The target is a DUF4232 domain-containing protein from an unclassified Streptomyces.

Target sequence: MDCTEDLLTVVVKKVSSPVNHLLIEAVNKGSRTCVLYEFPYMRFTADREEPVEPVEDSSPNAVVTLVPGATAYAGVTTASTDGSGAASGHRATTFGLVMLTEEDGGDQTEAQIPLPGGSLYVEDDSARVTYWQVSRGDALMW

Starting nanobody: QVQLQESGGGLVQPGGSLRLSCAASGTTSGLSLAGWYRQAPGKERELVASIISEDTTRYAESVEGRFTISRDNVKNTLYLQMNSLKPEDTAMYYCRDILTQSWGQGTQVTVSS

Folding the sequences together gives this model.
């Protein structure tokens, strides 16, 4: 079965290294193994902005599955380090999340996930998200 | 509330082309996660193509290489360019905005000699 938002507990953490990174942790709170498709569909600005683009090179070679109680990870770069994305910069308090499935998002409603610290500076044009990973290290190497 | 209107369907000979349009109204950022679906008589509705992001699109295996999905953010319109059409492509085609869970009323595509 596909991992949908209602089957997951999603927590987002700041990390000290790399800079301008968040770590998304998704824990299967259900009683059945589910399949993770590709990457989290996410956006910091719901109405006017494109979603955060995936890091295509982070795609794993194997299907990612999540047994009950297990955690999957995605790394998020939130802003550039050279100022190139500053025009798209703003402070966000949440991001919208849809778990991709075989039918793209199925019947899911876009969930609003709190950002750590209440708000965070993000650049919509510079932000990137990895594919789902089975380890924290793999999620944060991009 | 987003409203979706498909157009561009019709009758075409095998090997022909059609371009479907889906105009979205009632939102300024509609069709951010959106796609084309089709339903042939007696079959379940199936995903044909979707746009997940500016750089990421998906296609059903049966249409890959023949169909191209695109979006015009200024016109708030989703397109499906269908080339090398086959009788098996005959169906009612639907536009869907996944984030608002909205469907259009559909446009008929018929491919026959």
């Amino acid at each position: 079965m596909d991992c949908t938002e209602d089957l997951l507990t999603v927590v987002v953490k700041k990390v000290s290294s790399p800079v301008n990174h968040l770590l998304i942790e998704a824990v299967n709170k259900g009683s059945r193994t589910c399949v993770l498709y590709e990457f989290p569909y996410m956006r910091f600005t719901a109405d006017r902005e494109e979603p955060v683009e995936p890091v295509e090179d982070s795609s794993p070679n194997a299907v990612v599955t999540l047994v009950p109680g297990a955690t999957a990870y995605a790394g998020v770069t939130t802003a550039s380090t050279d100022g190139s994305g500053a025009a798209s910069g703003h402070r966000a308090t949440t991001f919208g999340l849809v778990m991709l499935t075989e039918e793209d998002g199925g019947d899911q409603t876009e969930a609003q996930i709190p950002l750590p610290g209440g708000s965070l500076y993000v650049e919509d044009d510079s932000a990137r998200v990895t594919y789902w990973q089975v380890s924290r290290g793999d999620a944060l190497m991009w | 509330q987003v409203q979706l209107q498909e157009s561009g369907g019709g009758l075409v000979q095998p090997g022909g082309s059609l371009r479907l349009s889906c105009a979205a109204s009632g939102t300024t950022s509609g069709l951010s996660l959106a796609g084309w679906y089709r339903q042939a008589p007696g079959k379940e509705r199936e995903l044909v193509a979707s746009i997940i992001s500016e750089d990421t699109t998906r296609y059903a295996e049966s249409v890959e290489g023949r169909f191209t999905i695109s979006r015009d953010n200024v016109k708030n319109t989703l397109y499906l360019q269908m080339n090398s059409l086959k009788p098996e492509d005959t169906a009612m085609y639907y536009c869907r905005d996944i984030l608002t869970q909205s469907w259009g009323q559909g446009t008929q595509v018929t491919v026959s000699s």

Every structure and shift in binding described here is a computer prediction, not a laboratory measurement.

What happens with tyrosines in place of Ser29 and Leu33, in the binder's CDR1 loop? Predicted affinity falls, and the starting design remains the reference, the best so far, on which each round builds. Ser29 only grazes the target, while Leu33 rests against target Tyr41. A larger ring might crowd that spot, but the variant cannot be placed reliably enough to tell.

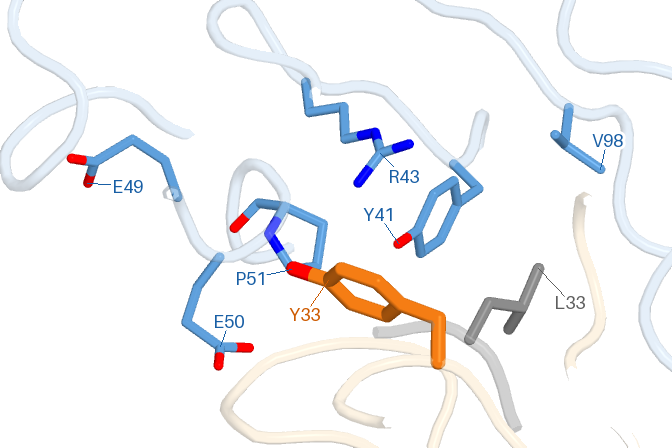
Tyrosine in place of Leu33, overlaid on the reference pose near target Tyr41, with the old side chain gray, the new one orange and target residues blue. In every panel, a dashed line is a polar contact in that particular model; only those that persist from model to model count as bonds in the text.

How does CDR2 take leucine in place of Ser50, glycine in place of Ser53 and glutamine in place of Arg58? Computed binding goes down sharply. In the reference, Ser50 and Ser53 hydrogen-bond to target Asp104 and Glu53 respectively, and Arg58 forms salt bridges with target Glu38 and Asp104. The new pose is uncertain, but removing hydroxyls and a positive charge probably deprives those acids of partners.

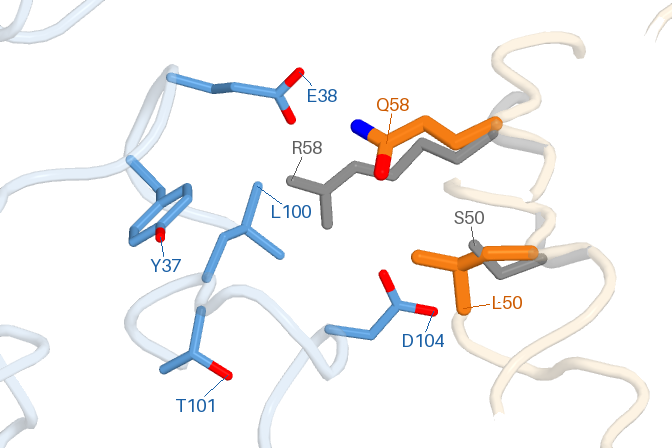
Glutamine in place of Arg58 and leucine in place of Ser50, overlaid on the reference pose near target Glu38 and Asp104.

What about leucine in place of Thr28 and threonine in place of Ser29 in CDR1, with serine in place of Thr56 in CDR2? This variant scores far below the reference and has no dependable pose. Ser29 and Thr56 make little contact, whereas Thr28 hydrogen-bonds to target Arg48. A leucine side chain cannot do that, which may contribute.

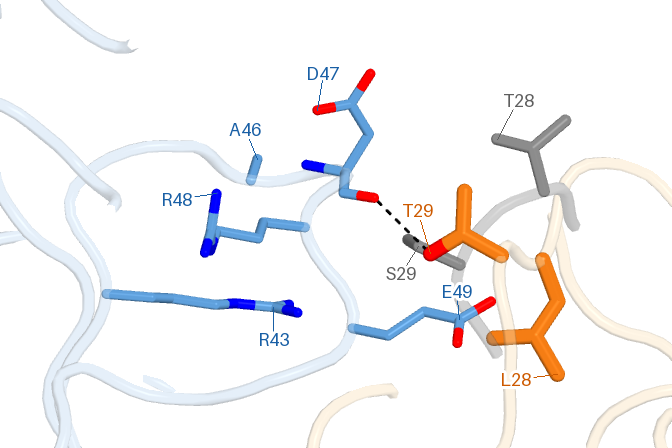
Threonine in place of Ser29 and leucine in place of Thr28, near target Asp47 and Arg48.

What comes of alanine in place of Ser53, plus phenylalanines in place of CDR3's Arg96 and Leu99? Predicted affinity falls steeply. Arg96 ordinarily pairs with target Asp107 and hydrogen-bonds to the Gly106 backbone, while Leu99 lies against target Tyr41 and Glu110. The new contacts are unresolved, but phenylalanine cannot supply a salt bridge, and alanine lacks Ser53's hydroxyl for bonding to target Glu53.

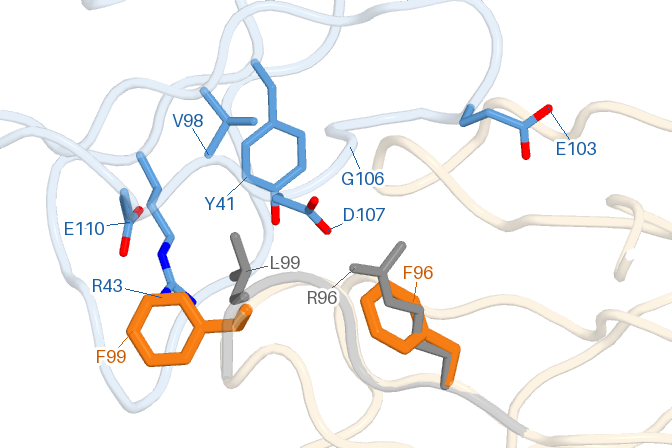
Phenylalanines in place of Arg96 and Leu99, overlaid on the reference pose near target Tyr41, Asp107 and Glu110.

How do methionine in place of Leu33 and lysine in place of Arg96 fare? The pair scores below the reference, with no trustworthy pose. Both keep their general chemistry, so shape may matter: methionine lacks leucine's branch beside target Tyr41, and lysine lacks the flat, hydrogen-bonding head that arginine offers target Gly106 and Asp107.

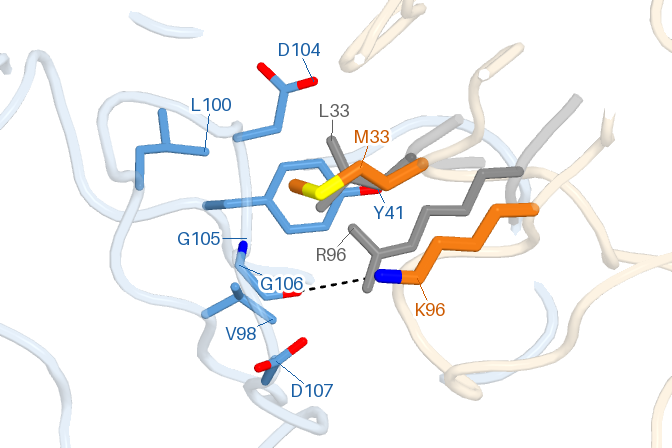
Methionine in place of Leu33 and lysine in place of Arg96, near target Tyr41, Gly106 and Asp107.

What if each loop gets a change, with aspartate in place of Ser32, asparagine in place of Ile52 and phenylalanine in place of Ile98? Computed binding goes far down. In the reference, Ser32 skims the target, Ile98 leans on target Asp104, and Ile52 nestles among target Phe39, Tyr41 and Leu100. Polar asparagine probably suits that greasy patch poorly, and aspartate adds negative charge near an acidic surface, though no reliable pose confirms either idea.

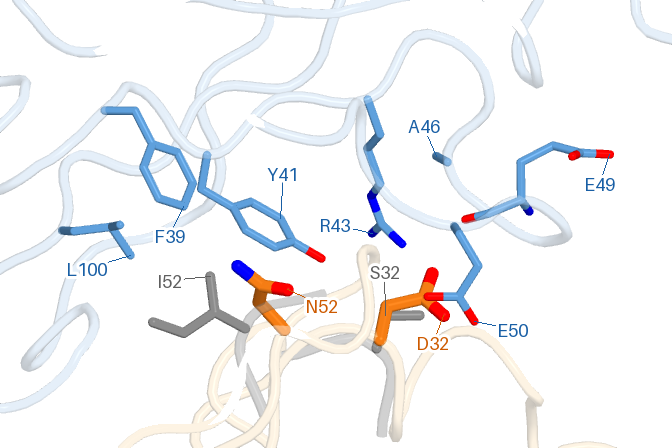
Asparagine in place of Ile52 and aspartate in place of Ser32, overlaid on the reference pose near target Phe39, Tyr41 and Glu50.

And phenylalanine in place of Ile52, threonine in place of Ser53 and arginine in place of Leu99? The result scores far below the reference, and its placement is uncertain. The larger CDR2 side chains may fit badly around target Phe39 and Pro51, while arginine puts a charge where leucine meets the ring of target Tyr41. This round cannot separate those effects.

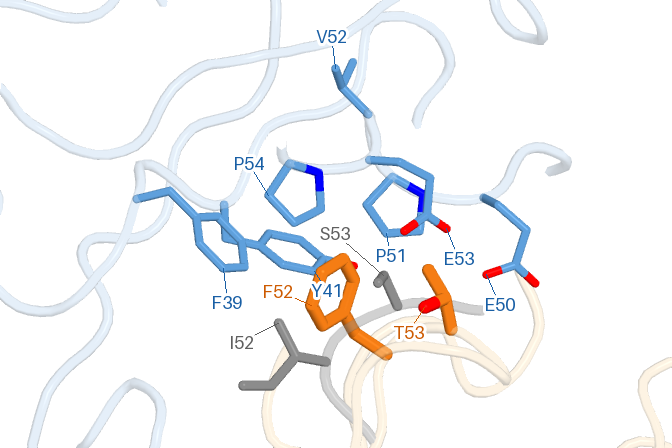
Phenylalanine in place of Ile52 and threonine in place of Ser53, overlaid on the reference pose near target Phe39, Pro51 and Glu53.

What does valine in place of Thr56 do? Predicted affinity rises, and this design becomes the reference. Threonine only brushes the target, whereas valine settles against target Phe39 and Pro54. The two are nearly the same shape, so trading a hydroxyl for a methyl probably gives those nonpolar rings a better neighbour. Elsewhere, binder Ile98 gains contact with target Gly105.

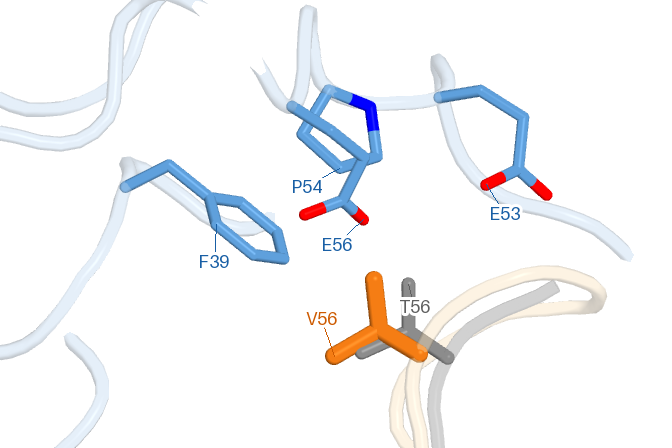
Valine in place of Thr56, near target Phe39 and Pro54.

How about valines in place of Leu33 and Ile52, with asparagine in place of CDR3's Gln101? Computed binding goes down heavily. Leu33 had touched target Tyr41 and Val98, Ile52 had touched target Phe39 and Leu100, and Gln101 had hydrogen-bonded to the target backbone at Gly106 and Gln108. Each replacement is a carbon shorter and may fall short of its partners, although the pose is too doubtful to check.

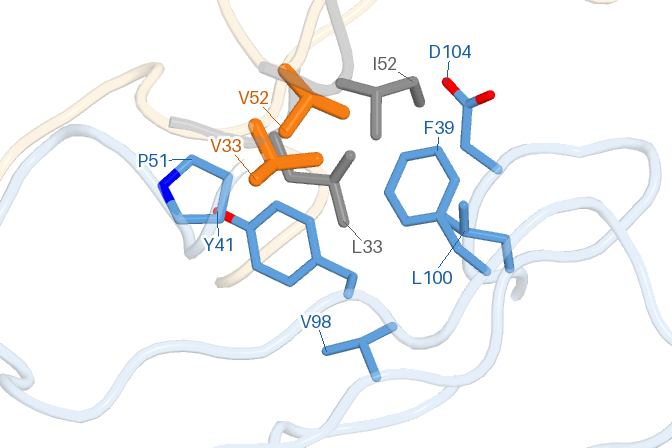
Valines in place of Leu33 and Ile52, overlaid on the reference pose near target Phe39, Tyr41 and Leu100.

What is the effect of tyrosine in place of Leu99? Predicted affinity falls. Tyrosine keeps leucine's contacts with target Tyr41 and Glu110, reaches target Arg43 and Val98, and hydrogen-bonds to Glu110. However, binder Ser32, Ser53 and Glu54 lose contacts with target Glu49, Pro51 and Glu50 respectively. The bigger ring may shift the binder, enriching one site at another's expense.

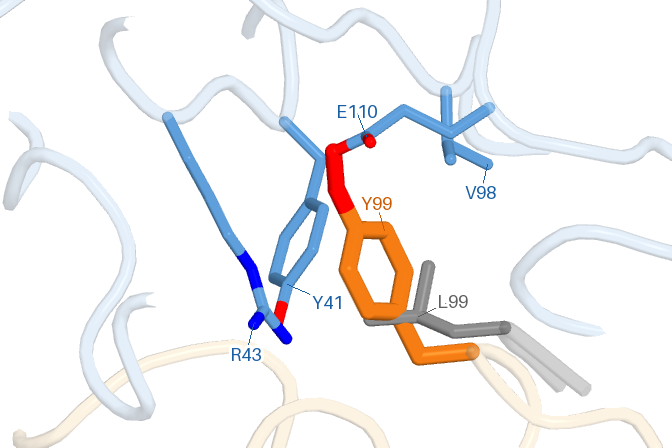
Tyrosine in place of Leu99, near target Tyr41, Arg43, Val98 and Glu110.

How does CDR1 respond to serine in place of Gly30 and isoleucine in place of Leu33? The variant scores below the reference. Ser30 touches target Glu49 without glycine's backbone hydrogen bond to it. Ile33 adds a backbone bond to target Tyr41 and trades target Val98 for Asp104, which binder Tyr37 now also bonds to. The contacts lost in the previous round vanish here too, perhaps outweighing these gains.

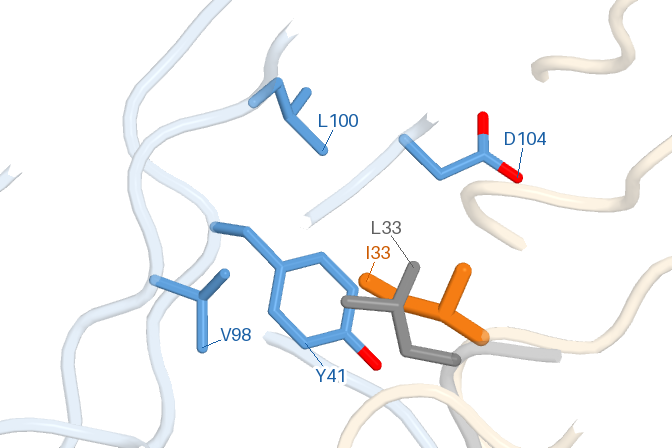
Isoleucine in place of Leu33, near target Tyr41, Val98 and Asp104.

What about asparagine in place of Gly30, with arginine in place of CDR2's Glu54? Computed binding goes up, and both changes join the reference. Glu54 had sat near the like charges of target Glu50 and Glu53; arginine plausibly relieves that repulsion while keeping the backbone bond to Glu53. Asn30 makes only glancing contact. Binder Ser32 gains a hydrogen bond to target Tyr41, while contacts with target Glu49 and Gly105 are lost. Neither change is tested alone.

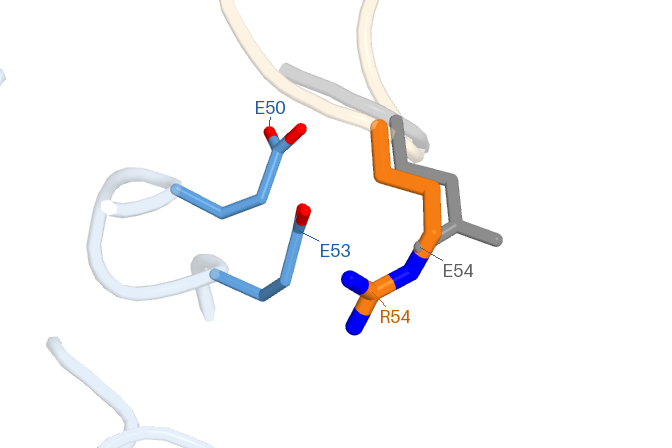
Arginine in place of Glu54, near target Glu50 and Glu53.

What follows from glycine in place of Leu33 and leucine in place of Arg54? Predicted affinity falls a long way. Glycine all but loses touch with target Tyr41, and Leu54 keeps the backbone bond to target Glu53 but offers no positive charge. Binder Ser32, Ser53 and Asp55 also lose hydrogen bonds to those residues. New bonds elsewhere, including from the framework to target Glu103 and Asp104, apparently do not compensate.

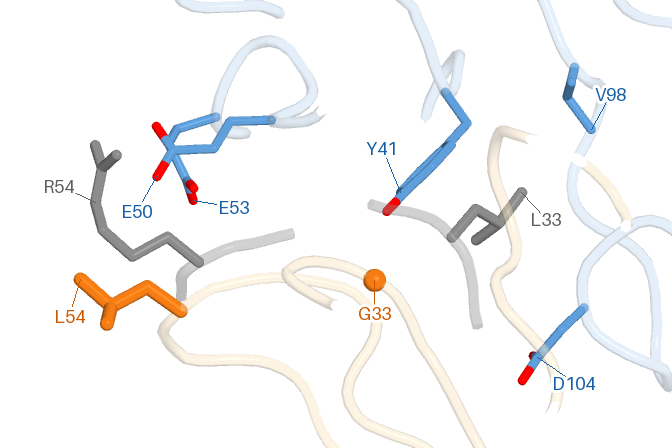
Leucine in place of Arg54 and glycine in place of Leu33, near target Tyr41 and Glu53.

How do threonine in place of Ser32, arginine in place of Asp55 and valine in place of Ile98 fare? Together they score above the reference and are carried forward. Thr32 keeps the hydrogen bond to target Tyr41 and adds contact with target Glu50. In CDR2, Arg55 replaces a negative charge beside target Glu53, a likely benefit despite nearby target Arg128. Binder Val98 meets target Gly105 instead of Asp104, and binder Tyr37 gains contact with target Glu103. The credit belongs to the set.

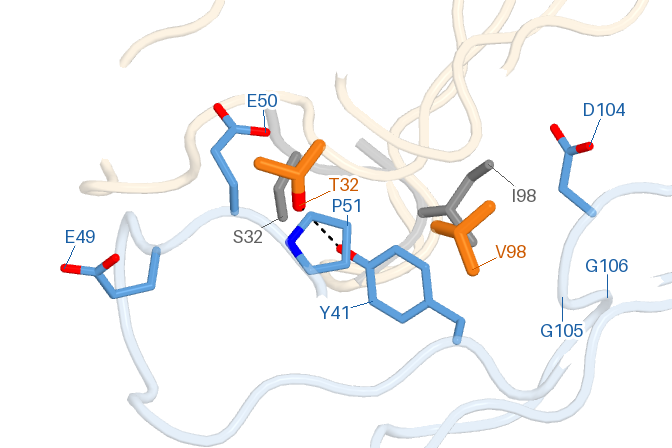
Threonine in place of Ser32 and valine in place of Ile98, near target Tyr41, Glu50 and Gly105.

What does histidine in place of Arg58 do? Computed binding goes down, so arginine stays. Histidine hydrogen-bonds to target Glu38, but gives up the salt bridges to Glu38 and Asp104 and the bonds to the target backbone at Thr101 and Glu102. Shorter and mostly neutral, it probably lacks the reach and charge this site favors, as would the glutamine tried earlier.

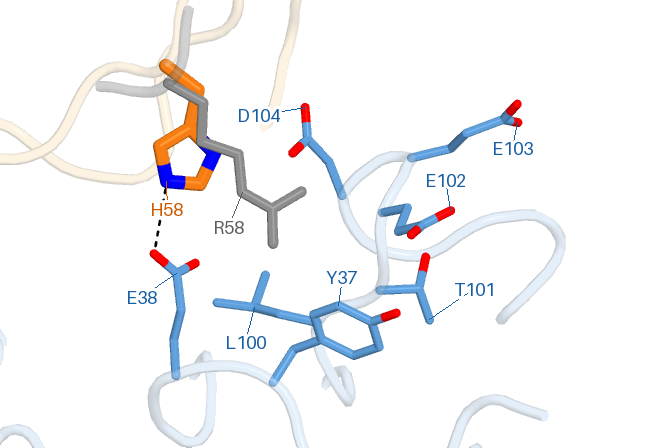
Histidine in place of Arg58, near target Glu38, Thr101, Glu102 and Asp104.

The best design overall carries Asn30, Thr32, Arg54, Arg55, Val56 and Val98. Its predicted affinity is far above the start's, and its interface is modelled with confidence.

Final nanobody: QVQLQESGGGLVQPGGSLRLSCAASGTTSNLTLAGWYRQAPGKERELVASIISRRVTRYAESVEGRFTISRDNVKNTLYLQMNSLKPEDTAMYYCRDVLTQSWGQGTQVTVSS

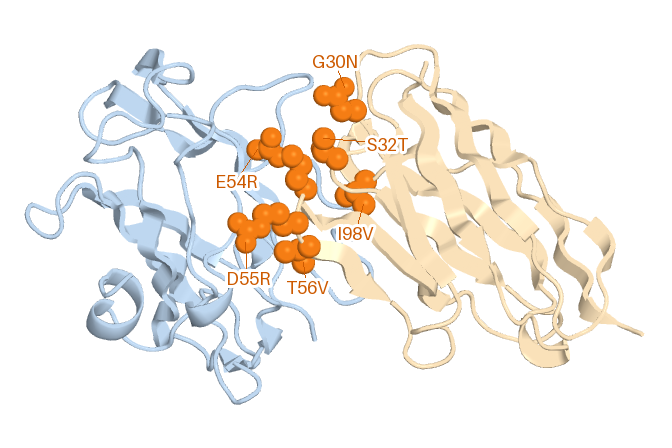
The whole final complex, with the target pale blue, the binder pale orange and side chains that differ from the start as orange spheres.

For this target, the predictions favor positive charges and hydrogen-bond donors around a close-fitting hydrophobic centre. Binder Arg58 pairs with target Glu38 and Asp104, framework Arg71 with target Glu50, and binder Arg96 with target Asp107. The higher-ranked designs also put arginines rather than acids at binder positions 54 and 55, beside target Glu53. The binder's polar Asn30, Thr32, Ser50 and Ser53 bond to target Arg48, Tyr41, Asp104 and Glu53 respectively, while its Tyr37 and Gln101 hold the target backbone.

At the centre, the predictions favor medium-sized aliphatic side chains: binder Leu33 and Leu99 on target Tyr41, and binder Ile52 and Val56 on target Phe39. Single changes support Val56, Arg58 and Leu99 most directly; the rest relies on grouped changes and modelled contacts. The modelling argues against shrinking or enlarging the central side chains, stripping partners from the target's acids, and assuming that extra contacts at one position improve the whole interface.